Minibinder design against cytochrome c from Dasania

The target is cytochrome c from Dasania, and the binder is a 67-residue minibinder.

Target sequence: MRHITRTLLGFTALVVSLQSFADSKDPNLDLIHARQGEMELRSYFLGPLVAMAKGDTPYNAETAASFSKSLQLLNGLDMDRAWSPGTANDKYEGKTKALPKIWNTYPEIGKYGEKYEAAVDALAGSAGNGLNELRANLGDVGKACKACHDDFTAKK

Starting binder: MSDEEREAFRRYMLERLREALENGDDDAASDLFFFFFAFALANGDGEVDEEDNELFRQAMRHFMTQF

Every structure and every verdict below comes from computed models of the complex, not from measurement.

1. The first mutant is E47P/N53M. Should E47P/N53M be adopted, the target is predicted to be held more weakly, so the parent stays. Binder residue 47 is in a loop, where the glutamate grazes target G55 and D56 and the proline only grazes K54. At the start of helix 3, N53 packs on target D56, while M53 also reaches V50 and K54. Elsewhere, binder F36 loses K54. The contacts do not settle the cause, though proline's restricted backbone may cost something in this loop.

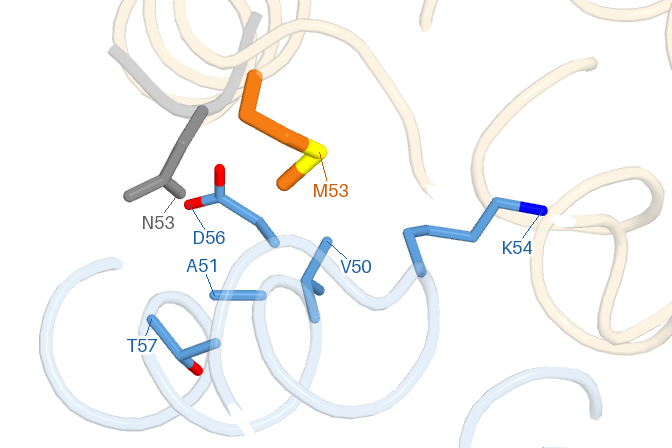
N53M in close-up, with the old side chain gray, the new one orange and target residues V50, A51, K54, D56 and T57 blue. These views use one predicted model apiece and draw its polar contacts as dashes; the text counts only contacts that most of the models share.

2. The next mutant is F34V/A38F, both on helix 2. With F34V/A38F installed, the binder is predicted to prove superior, and both mutations carry forward. F34 covers target C145, K146 and H149, while V34 keeps only K146. In exchange, F38 lies on G142 and K143, where A38 touches K143 and K146. Binder D27 also gains a salt bridge to K97, and D31 is no longer close to the like-charged D150. The added aromatic surface and better charge pairing probably outweigh the loss at 34, but the two mutations are not separated.

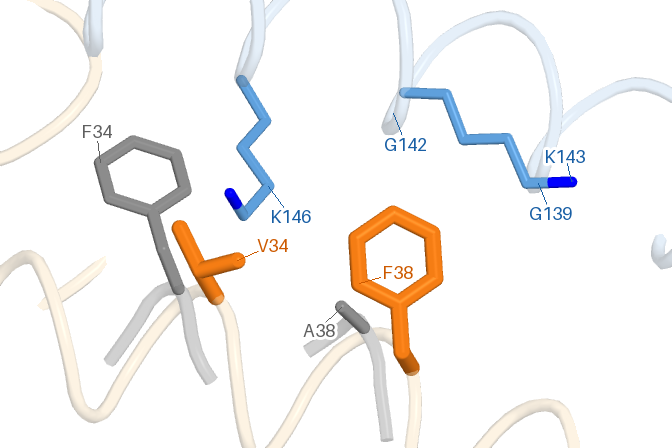
A38F and F34V, with the old binder laid onto the new pose, beside target residues G139, G142, K143 and K146.

3. This mutant is A40L/F67Y. Predicted binding affinity following A40L/F67Y turns out far lower, and the parent stays. On helix 2, L40 packs on target K54 just as A40 does. At the C-terminal end, Y67 keeps most of the ring contacts of F67, including M39, W83 and F152, and its side chain gains a hydrogen bond to the backbone of C148. Binder D45, however, loses its salt bridge to K54. The contacts do not account for so large a drop; the extra hydroxyl may fit poorly among these mostly nonpolar neighbors.

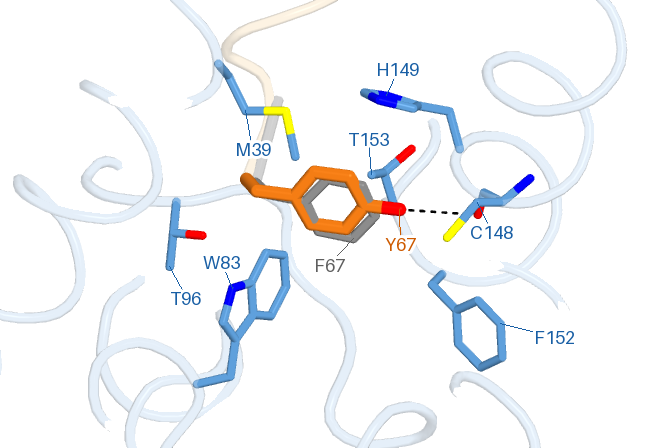
F67Y in close-up, with target residues M39, W83, T96, C148, H149, F152 and T153.

4. The next mutant is A40G/F63Y. Should A40G/F63Y be adopted, the target is predicted to be held more tightly, and both mutations join the parent. G40 only grazes target A53 and K54, where A40 packs on K54. On helix 3, Y63 keeps the packing and backbone hydrogen bond to H149 but gives up C145. Binder L41 now packs on L138, and M60 on S43, while M64 loses L46. The smaller residue at 40 may let L41 settle against L138, though F63Y could equally be responsible.

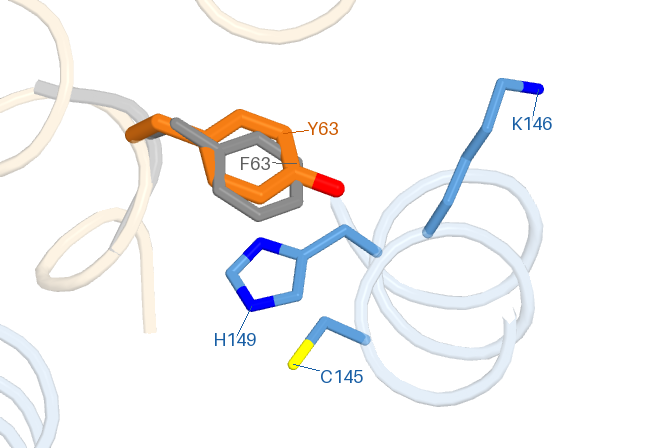
F63Y in close-up, with target residues C145, K146 and H149.

5. This mutant is V48D/N53M. With V48D/N53M installed, the binder is predicted to prove equivalent, so the parent stays. V48 is a loop residue packed on target D56; D48 instead sets a like charge beside it. M53 packs on that same D56, which N53 only grazes. Binder D31 loses its salt bridge to K155, and F56 and M60 lose contacts with K54 and S43. The methionine's added contact may offset the unfavorable charge.

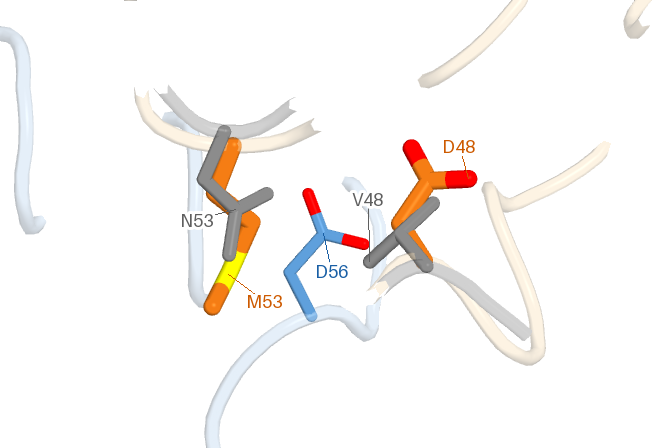
V48D and N53M in close-up, with target residue D56.

6. The next mutant is D49T/T65K. Predicted binding affinity following D49T/T65K turns out essentially unchanged, and the parent stays. Loop residue 49 has no steady contact with the target in either form. Near the end of helix 3, T65 packs on target M39 and E40; K65 keeps E40, loses M39 and gains a backbone hydrogen bond to Q36. Binder D31 loses its salt bridge to K155, and Y63 its backbone bond to H149. A positive charge near E40 may compensate for these losses.

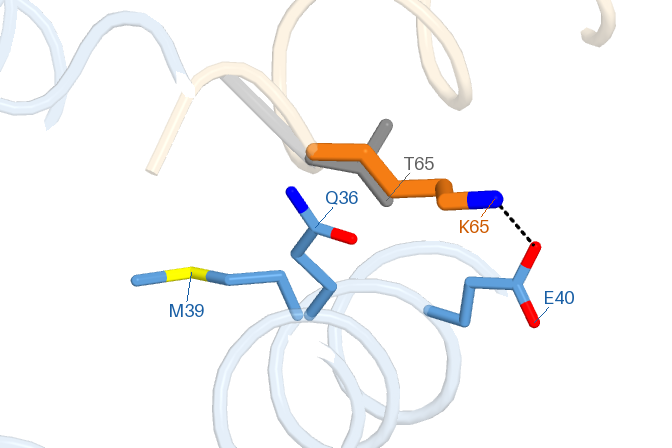
T65K in close-up, with target residues Q36, M39 and E40.

7. This mutant is R57N/M64L/T65K, all on helix 3. Should R57N/M64L/T65K be adopted, the target is predicted to be held about equally tightly, so the parent stays. R57 has no steady contact, and N57 only grazes target S43 and G47. L64 keeps R42 and S43 but drops M39. K65 again trades M39 for a backbone bond to Q36, this time with a salt bridge to E40. That charge pairing may balance the lost packing, including M60 on S43.

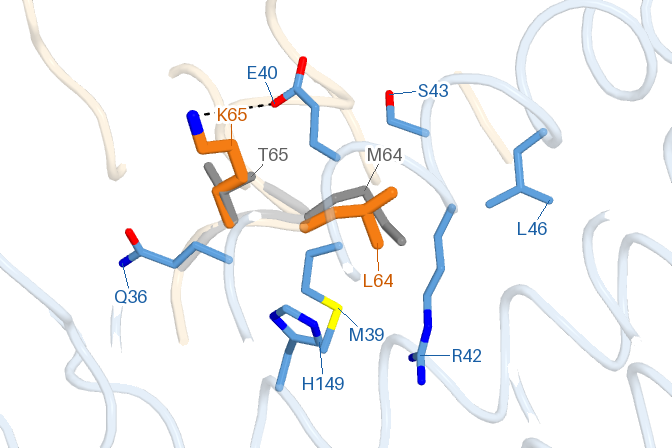
M64L and T65K in close-up, with target residues Q36, M39, E40, R42, S43, L46 and H149.

8. The next mutant is G44P/N53M/Q66A. With G44P/N53M/Q66A installed, the binder is predicted to prove superior, and all three mutations carry forward. In the loop after helix 2, P44 packs on target K54 and R135, where G44 only grazes K54. M53 packs on D56. A66 gives up hydrogen bonds to H149 and T153 but keeps its backbone pairing with K97. Binder D45 loses its salt bridge to K54, but also its closeness to the like-charged D56. The larger surfaces at 44 and 53 may repay the losses, though the credit cannot be divided.

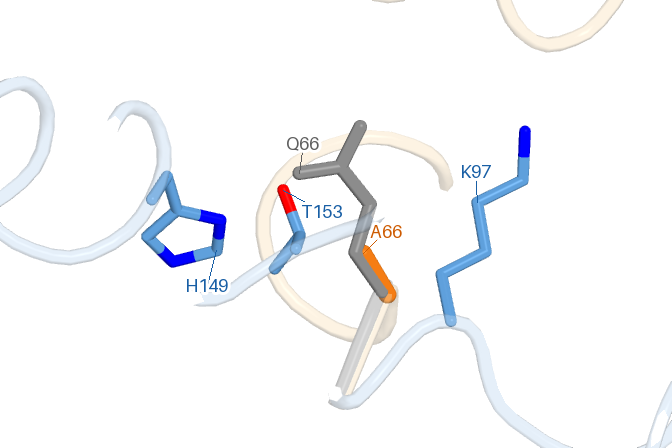
Q66A in close-up, with target residues K97, H149 and T153.

9. This mutant is D27N/F37L/F67A. Predicted binding affinity following D27N/F37L/F67A turns out far lower, and the parent stays. In the parent, binder D27 forms a salt bridge with target K97, and its side chain bonds to the backbone of K156. F37 covers V50, L138 and G142, and F67 packs against a broad group from M39 to T153. The mutant yields no dependable placement, so its new contacts cannot be read. Losing a charge and two aromatic rings together is a plausible cause.

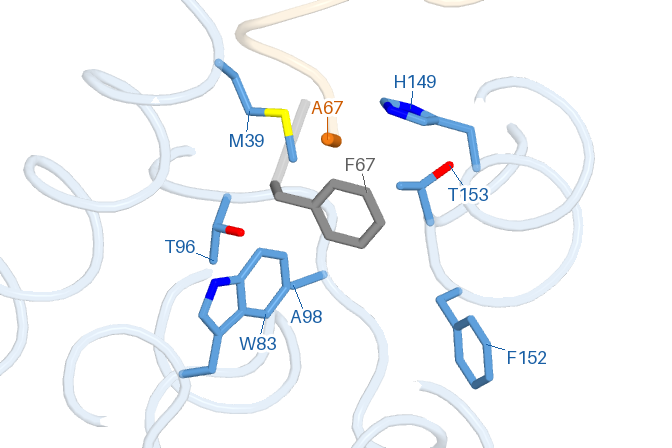
F67A, with the variant laid onto the earlier design's pose, beside target residues M39, W83, T96, A98, H149, F152 and T153.

10. The next mutant is V48F/H62V/M64L. Should V48F/H62V/M64L be adopted, the target is predicted to be held about equally tightly, so the parent stays. F48 adds target K54 to the D56 contact of V48, along with a backbone hydrogen bond to D56. Residue 62 has no steady contact either way, and L64 again drops M39. Binder L41 loses L138. The larger ring at 48 may make up for what is lost at 41 and 64.

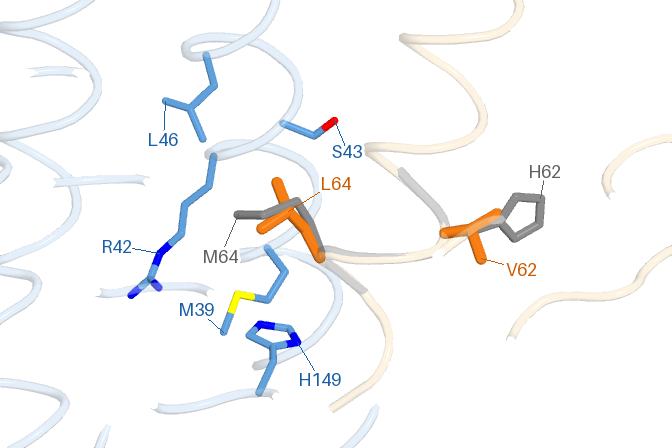
M64L and H62V in close-up, with target residues M39, R42, S43, L46 and H149.

11. This mutant is D27H/F67S. With D27H/F67S installed, the binder is predicted to prove far inferior, and the parent stays. D27 pairs with target K97 and K156, and F67 packs on residues including W83, I102 and F152. The model cannot place the mutant with confidence, so the contacts of H27 and S67 are unknown. Histidine lacks aspartate's negative charge, and serine is small and polar; either change, or both, could be to blame.

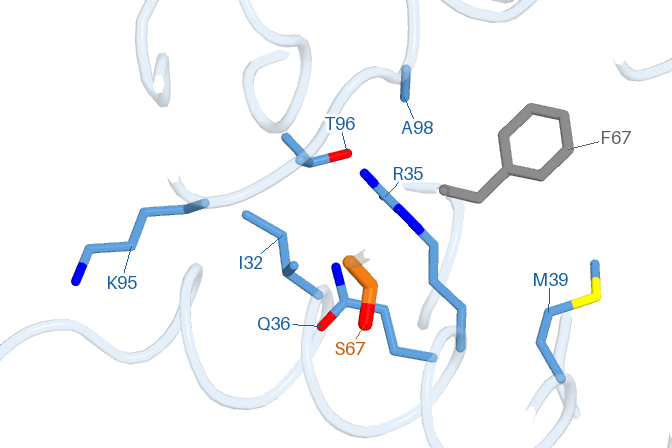
F67S, with the variant laid onto the earlier design's pose, beside target residues I32, R35, Q36, M39, K95, T96 and A98.

12. The next mutant is L41F/F56H/F67Y. Predicted binding affinity following L41F/F56H/F67Y turns out far lower, and the parent stays. L41 packs on target L138 and F56 on V50; F41 and H56 merely graze K54 and D56. Y67 keeps most of the ring's packing and again bonds to the backbone of C148. Binder P44 loses K54 and R135. The loss of nonpolar contact at L138 and V50 probably contributes, but F67Y may too.

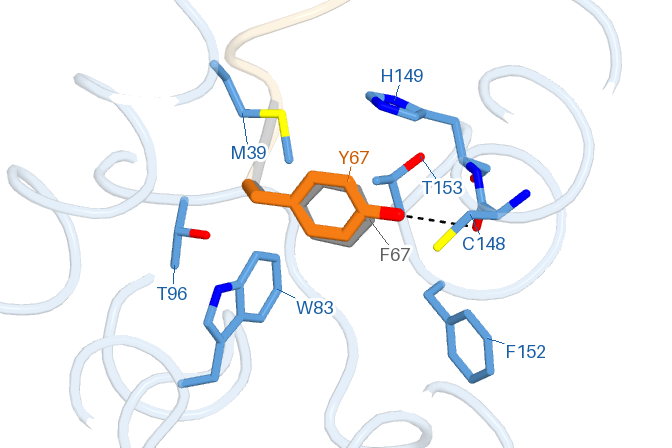
F67Y in close-up, with target residues M39, W83, T96, C148, H149, F152 and T153.

13. This mutant is M53I/F56D. Should M53I/F56D be adopted, the target is predicted to be held about equally tightly, so the parent stays. I53 packs on target D56 as M53 does. The binder's new D56 gives up F56's packing on target V50 and forms a salt bridge with target K54. Binder D45 also pairs with R135, while D27 loses its bond to the backbone of K156. Charge pairing may stand in for the lost nonpolar contact.

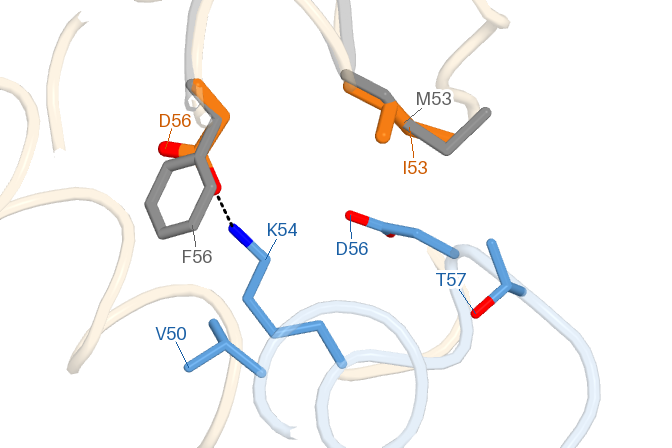
M53I and F56D in close-up, with target residues V50, K54, D56 and T57.

14. The next mutant is L55I/T65R, on helix 3. With L55I/T65R installed, the binder is predicted to prove inferior, and the parent stays. Residue 55 has no steady contact in either form. R65 gains a salt bridge to target E40 but loses the packing of T65 on M39. Binder D26 also gains a salt bridge to K97, and F56 gains K54. The contacts do not explain this result, since most of the changes look favorable.

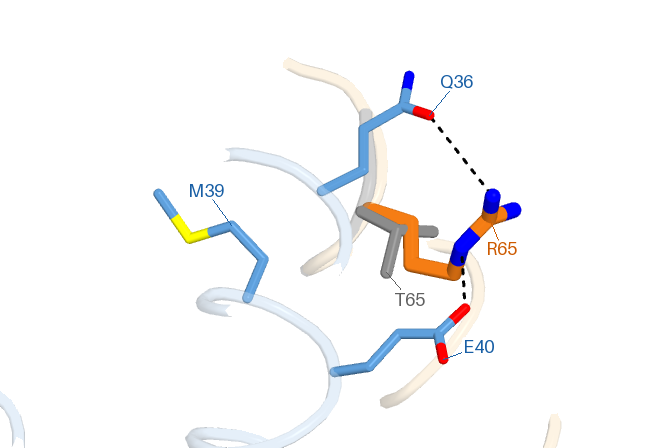
T65R in close-up, with target residues Q36, M39 and E40.

15. This mutant is F38Y/D45S. Predicted binding affinity following F38Y/D45S turns out far lower, and the parent stays. F38 packs on target G142 and K143, and loop residue D45 shares a backbone hydrogen bond with K54. No reliable pose emerges for the mutant, so neither new contact can be described. The added hydroxyl at 38 or the lost charge at 45 may matter, but nothing here separates them.

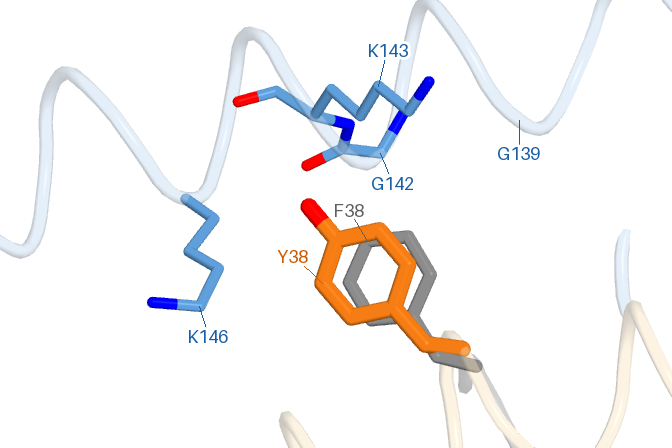
F38Y in close-up, with target residues G139, G142, K143 and K146.

16. The next mutant is F37M/L41A/V48E. Should F37M/L41A/V48E be adopted, the target is predicted to be held far more weakly, so the parent stays. M37 keeps target V50 but loses L138 and G142, and A41 leaves L138 for a faint touch on K54. E48 still packs on D56 and gains a backbone pairing with it, but places a like charge there. The smaller side chain at 41 and the loss of the ring at 37 probably leave L138 uncovered.

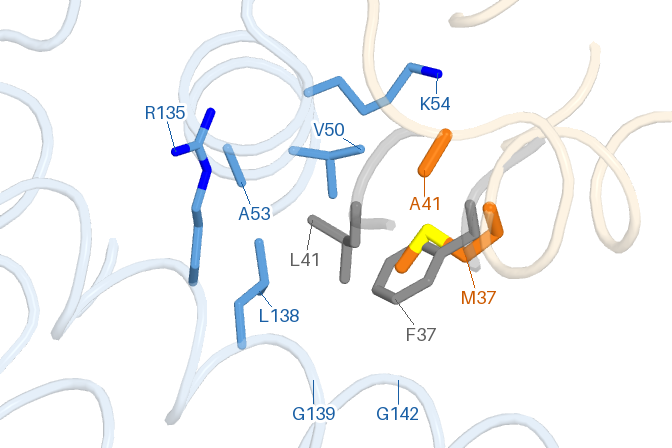
F37M and L41A in close-up, with target residues V50, A53, K54, R135, L138, G139 and G142.

17. This mutant is R61K/M64L. With R61K/M64L installed, the binder is predicted to prove equivalent, and the parent stays. K61 keeps both the packing and the salt bridge that R61 makes with target E40. L64 holds R42 and S43 without M39. Retaining the positive charge at 61 probably explains much of the balance.

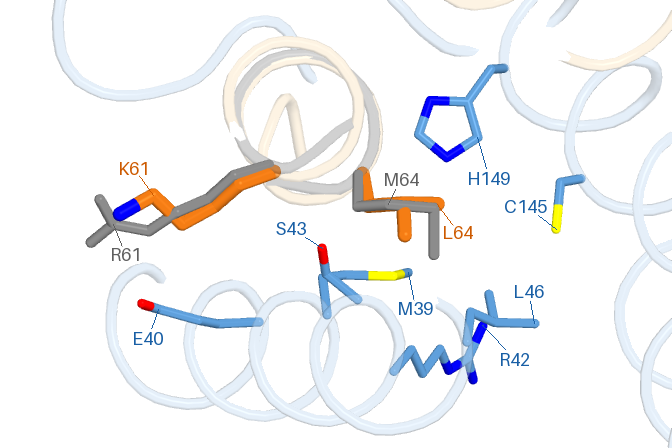
M64L and R61K in close-up, with target residues M39, E40, R42, S43, L46, C145 and H149.

18. The next mutant is M60F/M64L. Predicted binding affinity following M60F/M64L turns out far lower, and the parent stays. M60 packs on target S43, L46 and G47, and M64 on M39, R42 and S43. The mutant has no trustworthy pose, so its contacts are unknown. M64L is tolerated in three other combinations, which points suspicion at the bulky ring at 60, though only as an inference.

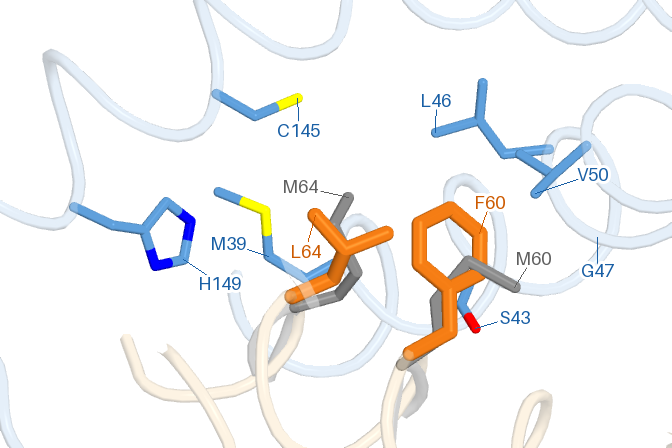
M64L and M60F in close-up, with target residues M39, S43, L46, G47, V50, C145 and H149.

The best design overall is the parent that emerges from mutant 8, carrying F34V/A38F/A40G/G44P/N53M/F63Y/Q66A. It is predicted to be far better than the starting binder.

Final binder: MSDEEREAFRRYMLERLREALENGDDDAASDLFVFFFFFGLANPDGEVDEEDMELFRQAMRHYMTAF

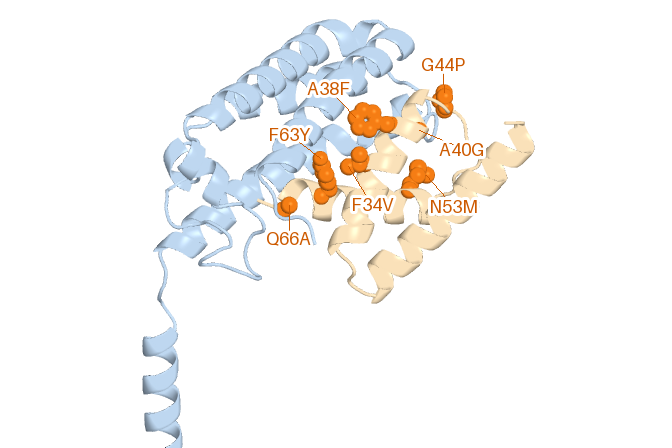
The whole final complex, with the target pale blue, the binder pale orange and the side chains that differ from the start shown as orange spheres.

The predictions favor a binder that keeps a phenylalanine at 67, set among target M39, W83, A98, I102 and F152. Tyrosine, alanine and serine all accompany large losses there, though never alone. They also favor nonpolar side chains at 37 and 41 to cover V50, L138 and G142: phenylalanine and leucine respectively, since every replacement tried sits in a much weaker mutant. Phenylalanine at 38 and methionine at 60 look worth keeping, on thinner evidence.

Charge matters at the edges. An aspartate at 27 suits K97 and K156, and a positive residue at 61, arginine or lysine, suits E40. A further positive charge at 65 brings no predicted gain. Near target D56, a nonpolar residue at 48 is the safer choice; aspartate is tolerated in one combination, but glutamate appears in a much weaker one.

Other positions are more forgiving. Leucine at 64 is usually neutral, and 53 accepts methionine or isoleucine, with results that depend on the accompanying mutations. Glycine at 40, proline at 44 and alanine at 66 belong to the favored design, but their separate contributions remain unknown. The moves to avoid first are trimming or adding polarity to the aromatic residue at 67, and uncovering L138.